Q: The target is a GAF domain-containing protein from Piscinibacter gummiphilus: MPTAQDLRSAVATGLTLAGQAPRVASTCAASSHGDVDDSLAAFNTFSTLLATEGIRAALYSVLRKSDYRFIGIFRFRNGKATSTVHVDRMDLNDLQAATVDEAATYCTLVRDGKAPFVTADATLDPRTALHEARDVVRAYAGIPIVARDGEFIGTLCHYDLEPRSPEQLDLSLLLRVATALGQSGQVPPYPGAGSCTG

The starting nanobody, numbered sequentially, is: EVQLVESGGGLVQAGGSLRLSCAASGRTYRIVYTGWFRQAPGKERTFVARISWSGGNTYYADSVKGRFTISRDNAKNTVYLQMNSLKPEDTAIYYCAAGPLFKEEKYFKYWGQGTQVTVSS

Co-folded model of the target and the binder:
Amino acid sequence: MPTAQDLRSAVATGLTLAGQAPRVASTCAASSHGDVDDSLAAFNTFSTLLATEGIRAALYSVLRKSDYRFIGIFRFRNGKATSTVHVDRMDLNDLQAATVDEAATYCTLVRDGKAPFVTADATLDPRTALHEARDVVRAYAGIPIVARDGEFIGTLCHYDLEPRSPEQLDLSLLLRVATALGQSGQVPPYPGAGSCTG
Amino acid sequence: EVQLVESGGGLVQAGGSLRLSCAASGRTYRIVYTGWFRQAPGKERTFVARISWSGGNTYYADSVKGRFTISRDNAKNTVYLQMNSLKPEDTAIYYCAAGPLFKEEKYFKYWGQGTQVTVSS
Repeated sequence: MPTAQDLRSAVATGLTLAGQAPRVASTCAASSHGDVDDSLAAFNTFSTLLATEGIRAALYSVLRKSDYRFIGIFRFRNGKATSTVHVDRMDLNDLQAATVDEAATYCTLVRDGKAPFVTADATLDPRTALHEARDVVRAYAGIPIVARDGEFIGTLCHYDLEPRSPEQLDLSLLLRVATALGQSGQVPPYPGAGSCTG
Repeated sequence: EVQLVESGGGLVQAGGSLRLSCAASGRTYRIVYTGWFRQAPGKERTFVARISWSGGNTYYADSVKGRFTISRDNAKNTVYLQMNSLKPEDTAIYYCAAGPLFKEEKYFKYWGQGTQVTVSS
């Protein structure tokens, strides 16, 4: 199957649904009153899809609320980060799980900071001035995924190779999604036979 | 899919220069990193240089630092390897390769057919 010729053809892997562009908590002008209602509606769609179609379909519904190209989940083990869920709006059939040195990702800023990390353009952000990804991954929003007992599971990562307007990101939605993922038990485990290192 | 076509190889005297080109076509949005690799007769293929799609992240094998320069032209979907001060040990088949978001060689999924570079002394 060639990639994404038709949105209806993406249904085979549970990839359905359109959504509204979300808004980022940012240095930009504040959102209108209707943005809260849109965010809650988007979260309800995510929750339904998570229960009925699975984690990729649910995350794709979130991805579609912005112009960002990617959404996914990274987990960490022994200095490595593994992309355990990967959705590329431009290549929906790419299910790639990749394992890389954790320092190659902005997701370590999320894990080590225990807080969201958001940048509209990493090349203009002093926090990423020395990061090897700064001229490759330009826009990034990462949210920690934390289990009910407080255990860090991984990072919800929403990003693009191009800079993006902060208006394209709904941080409230991403926070709700990360919370729901941490409570769901549906975040895939770090790959391997239970405890293998990559 | 993605197709990569190398050009610019040939025979050159030691101390000379060559410029290799790698033209990409097809689903080029899949390309985040492009690299050059080389394989000398009877040897394993080795890394030469790598460049990110934006052009701002370059990396070189120690054996070519200061002599080779990797660059790109976004309008032409083409990556170049400028090879200066060539030595006989640079003689190899040079392969262009490309991969998605991750820079590790095992994720380079698309490979060209290779172009021969021969450096005579």

A: All structures and effects of sequence changes here are inferred from a computational model, not measured.

Q: What does R27W+S54W+N57Y do to the nanobody?

A: It is predicted to impair binding greatly. Binder R27 has no stable partner, but in CDR2, S54 and N57 hydrogen-bond to target D135, and N57 also to the target's E132 backbone. The variant cannot be placed reliably; bulky rings may not fit this polar patch.

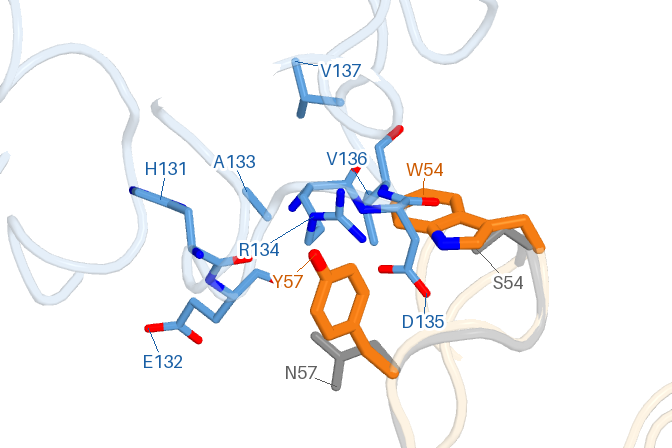
S54W and N57Y overlaid on the earlier pose near target E132 and D135, with old side chains gray, new ones orange and target residues blue. Throughout, dashed lines are the polar contacts of just the one model drawn; the description keeps to bonds found in a majority of the models.

Q: What about K103G?

A: That swap is expected to hurt. Binder K103, in CDR3, forms a salt bridge with target E132. Glycine removes the charge and may loosen the loop, and no dependable pose emerges.

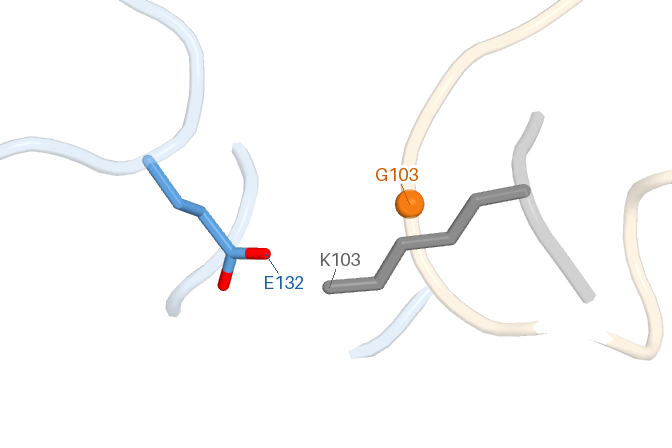
K103G beside target E132.

Q: And E104F, next door?

A: This design is predicted to bind worse. Binder E104 rests against target V100. Phenylalanine might seem a good partner for valine, but the pose becomes uncertain, and the contacts don't explain why.

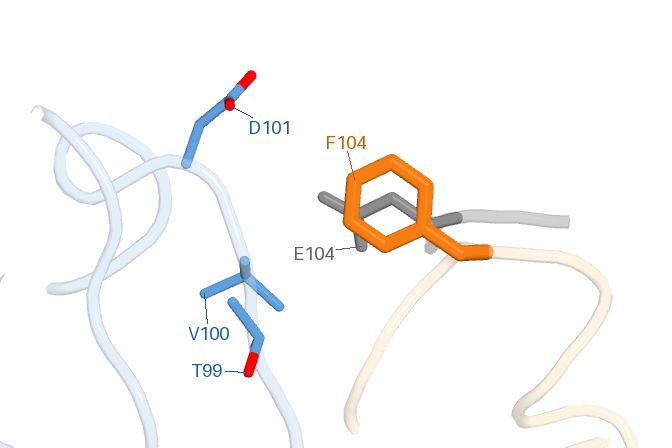
E104F with target T99, V100 and D101.

Q: How does Y29F+K103L fare?

A: It is inferior by the score, with no clear placement. In CDR1, Y29 lies against target M90 and hydrogen-bonds to its backbone. Phenylalanine lacks the hydroxyl, and leucine cannot form the salt bridge to target E132, so either loss could matter.

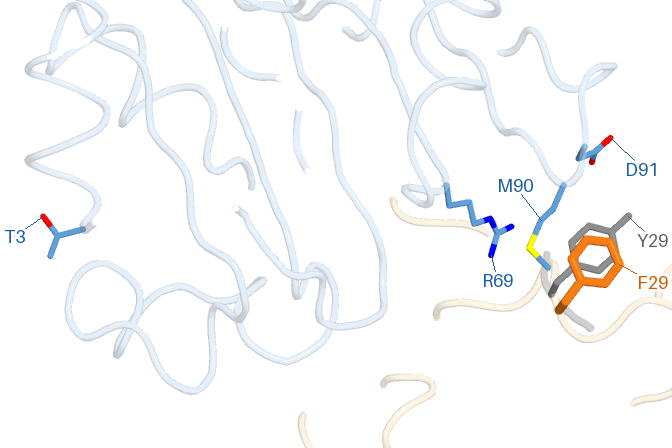
Y29F near target R69, M90 and D91.

Q: What if the combination is Y29F+F102L+K109Y?

A: By the model, it is far less likely to bind, and its pose is unresolved. Binder K109 only grazes target D94, whereas binder F102 nestles among target F74, Q96, A98 and V100. Leucine may underfill that largely hydrophobic site, though its effect isn't isolated.

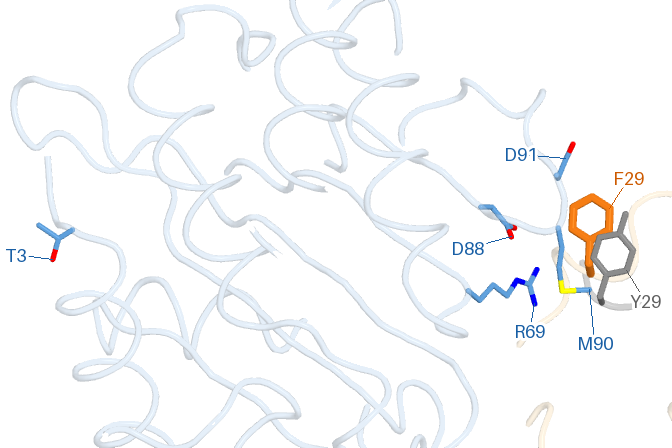
Y29F with target R69, D88, M90 and D91.

Q: And Y29I+L101I+K106S?

A: Together they are expected to hurt. Binder L101 originally meets target Y159, while binder K106 just brushes target T99. With no trustworthy new pose, altered packing at binder positions 29 and 101 is only a plausible cause.

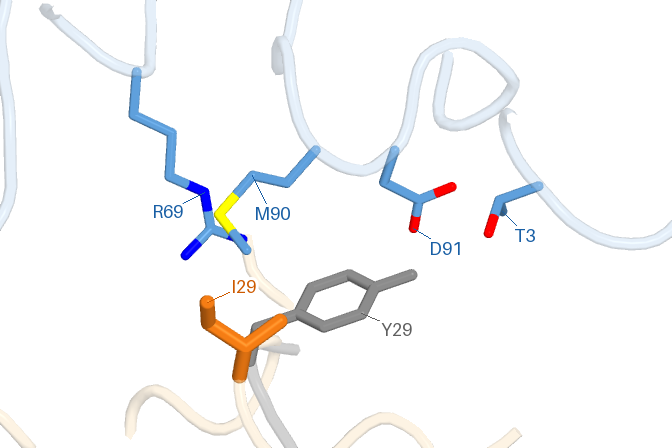
Y29I overlaid on the earlier pose near target R69 and M90.

Q: What does reversing a charge with E104K do?

A: It is predicted to impair binding, so the starting sequence remains the working design. The contact with target V100 gives way to an uncertain pose. Glutamate outperforms both lysine and phenylalanine here, perhaps by supporting the loop's shape.

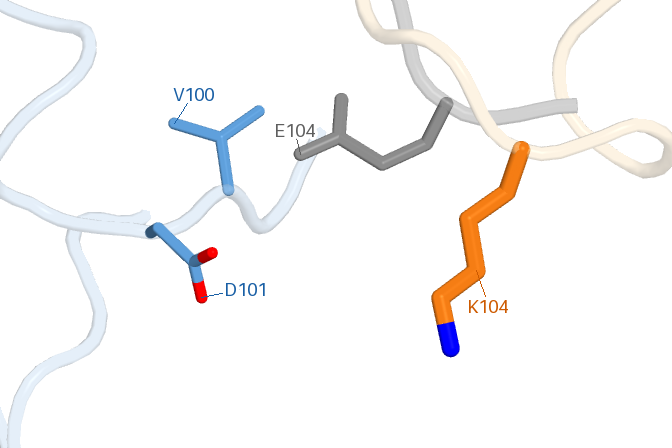
E104K overlaid on the earlier pose beside target V100 and D101.

Q: How about P100S+F102W?

A: This pair is predicted to improve binding and enters the working design. Binder W102 keeps phenylalanine's contacts with target F74, A98 and V100, and trades Q96 for T105. The larger ring plausibly fills the site better. Binder position 100 stays peripheral, skimming target D94 instead of Q96, but removing proline could also help CDR3 settle.

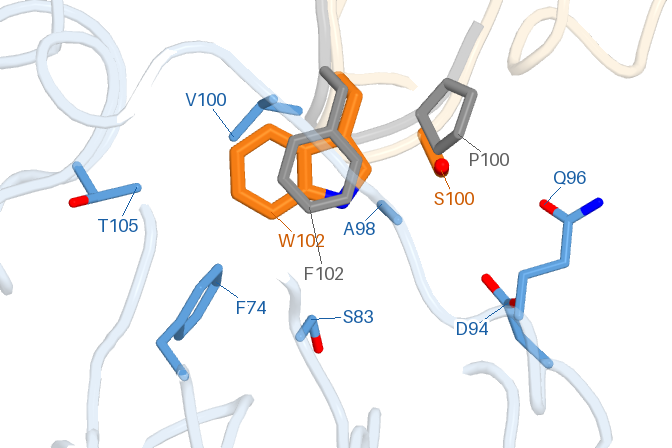
P100S and F102W with target F74, D94, Q96, A98, V100 and T105.

Q: What happens with Y33D?

A: The design is predicted to bind much worse, with no reliable pose. In the working design, Y33 of CDR1 makes only light contact with target V136, which hardly explains so large an effect. Aspartate may put a poorly tolerated charge beside a nonpolar surface.

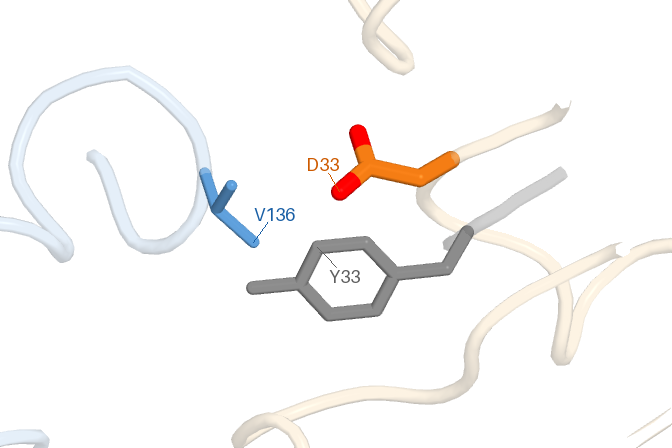
Y33D beside target V136.

Q: And Y29Q+R30K+S52P?

A: It is superior by the score and becomes the working design. Binder Q29 preserves the backbone hydrogen bond to target R69 and the contact with M90. Binder K30 retains the salt bridge to target D91 and adds its own backbone bond to R69. In CDR2, P52 sits snugly against target V136, which serine only grazed, a sensible nonpolar pairing.

Elsewhere, binder R27 gains a hydrogen bond to the target's M90 backbone, binder V32 meets target L161, and binder N57 exchanges a bond to target E132 for one to D135. No single swap can take the credit.

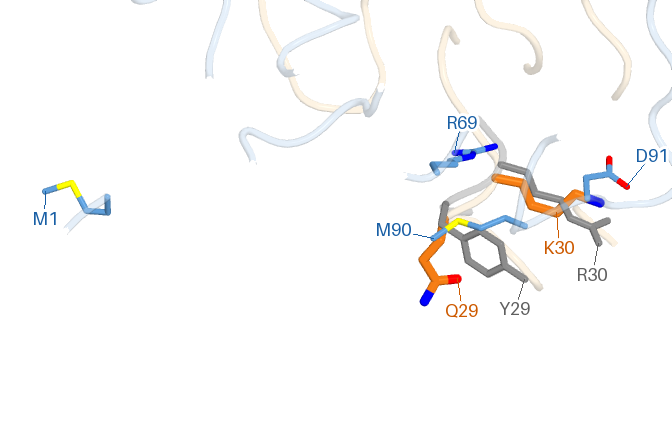
Y29Q and R30K near target R69, M90 and D91.

Q: Where does R27I+L101T lead?

A: It is expected to hurt badly, and no convincing pose remains. Isoleucine cannot reproduce arginine's side-chain hydrogen bonding near target M90. Binder L101 leans on target F70 and Y159, aromatic partners that probably suit a short, polar threonine less well.

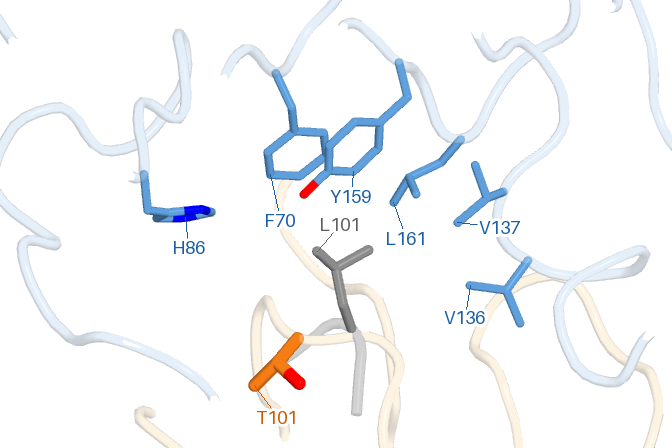
L101T among target F70, H86, Y159 and L161.

Q: What about Y110W?

A: Predicted binding is essentially unchanged, so the working design keeps tyrosine. Either ring at this end of CDR3 scarcely reaches target D91. Binder R27 loses its bond to the target's M90 backbone, suggesting that bond is dispensable.

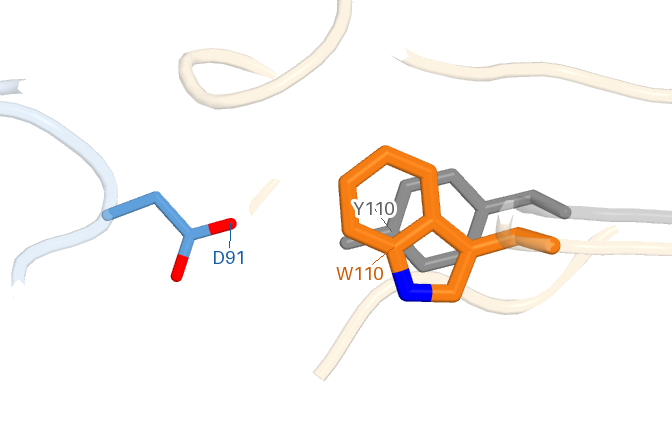
Y110W beside target D91.

Q: And P52F+Y59F, in CDR2?

A: That design is far inferior by the score. Binder F52 still contacts target V136, but position 59 loses its faint touch on target E132, and the binder's N57 backbone no longer bonds to target D135. Replacing compact, rigid proline with a large ring may distort the loop.

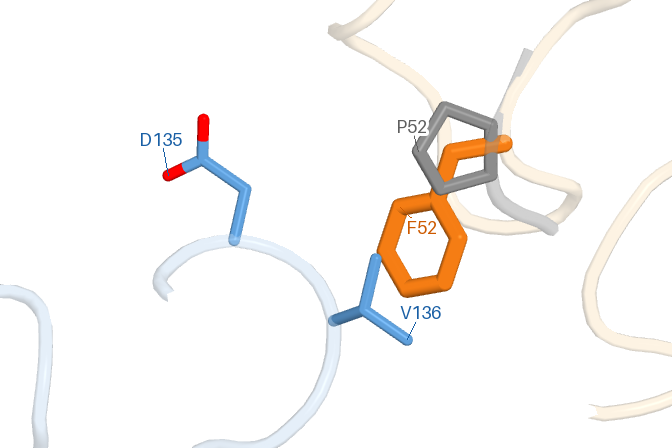
P52F with target D135 and V136.

Q: How does S54H+Y59P+Y107R compare?

A: It is predicted to bind far worse. Binder Y107 lies against target A98 and hydrogen-bonds to the T99 backbone; arginine there finds no lasting partner, nor does binder P59. The pose shifts, bringing binder H54 from near target D135 onto L161 and E162.

Binder R27 and K30 gain salt bridges to target D91 and D94, respectively, but lose their hydrogen bonds to M90 and R69. The new contacts apparently fail to compensate.

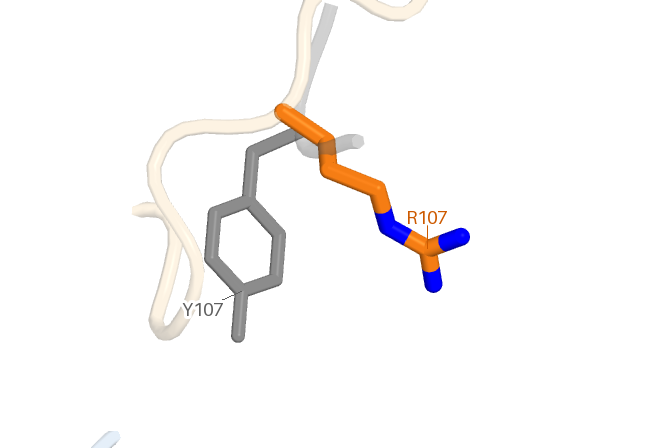
Y107R, with the old binder overlaid on the new pose.

Q: What does K30R+S100P+W102G do?

A: It is predicted to impair binding severely, leaving the placement uncertain. Two swaps restore starting residues, at binder position 30 by target R69 and D91 and at the peripheral position 100. Glycine removes the ring that meets target F74, A98, V100 and T105, making it the likeliest cause, though not an isolated one.

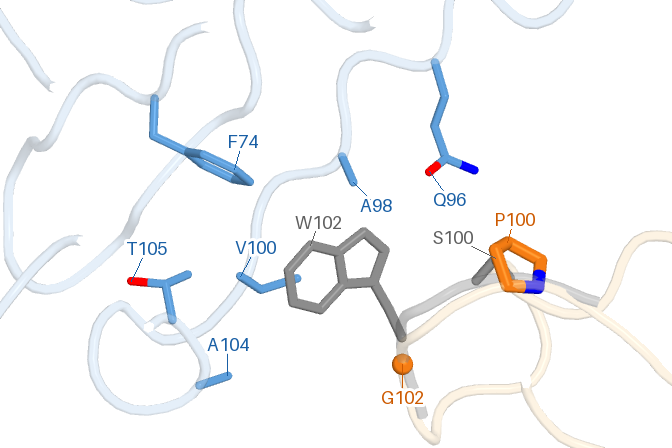
W102G and S100P overlaid on the earlier pose near target F74, A98, V100 and T105.

Q: And V32A?

A: This swap is expected to help, and the working design takes it up. In CDR1, valine presses against target L161, while alanine only skims L161 and V136. Binder S54 gains a hydrogen bond to the target's D135 backbone as binder N57 loses one to D135, and binder K30 shifts its packing from target D91 to M90. The smaller side chain may let neighboring loops seat better.

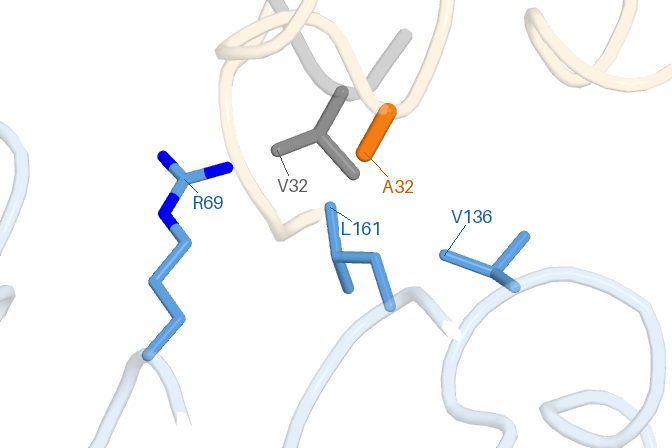
V32A with target R69, V136 and L161.

Q: Which design comes out best overall?

A: The one carrying Y29Q+R30K+V32A+S52P+P100S+F102W, which has a confidently modelled interface and is predicted to bind far better than the start: EVQLVESGGGLVQAGGSLRLSCAASGRTQKIAYTGWFRQAPGKERTFVARIPWSGGNTYYADSVKGRFTISRDNAKNTVYLQMNSLKPEDTAIYYCAAGSLWKEEKYFKYWGQGTQVTVSS

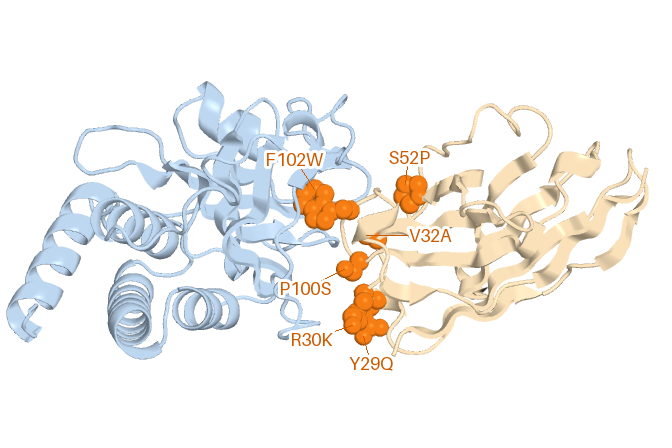
The final complex, with the target pale blue, the binder pale orange and side chains that differ from the start as orange spheres.

Q: So what does this target want from a binder?

A: In CDR3, the predictions favor a large aromatic at 102 against target F74, A98, V100 and T105, leucine at 101 against target F70 and Y159, a positive charge at 103 for target E132, and tyrosine at 107 along target A98 and T99. Glutamate is preferred at binder position 104, for unclear reasons.

In CDR1 and CDR2, they favor Q29 and K30 by target M90 and R69, a small residue at 32, Y33 and P52 against target V136, and small polar side chains facing target D135. Several of these preferences rest on combined swaps.

The predictions argue against bulky additions to CDR2, aspartate at binder position 33, losing the charge at 103, and shrinking the hydrophobic side chains at 101 and 102.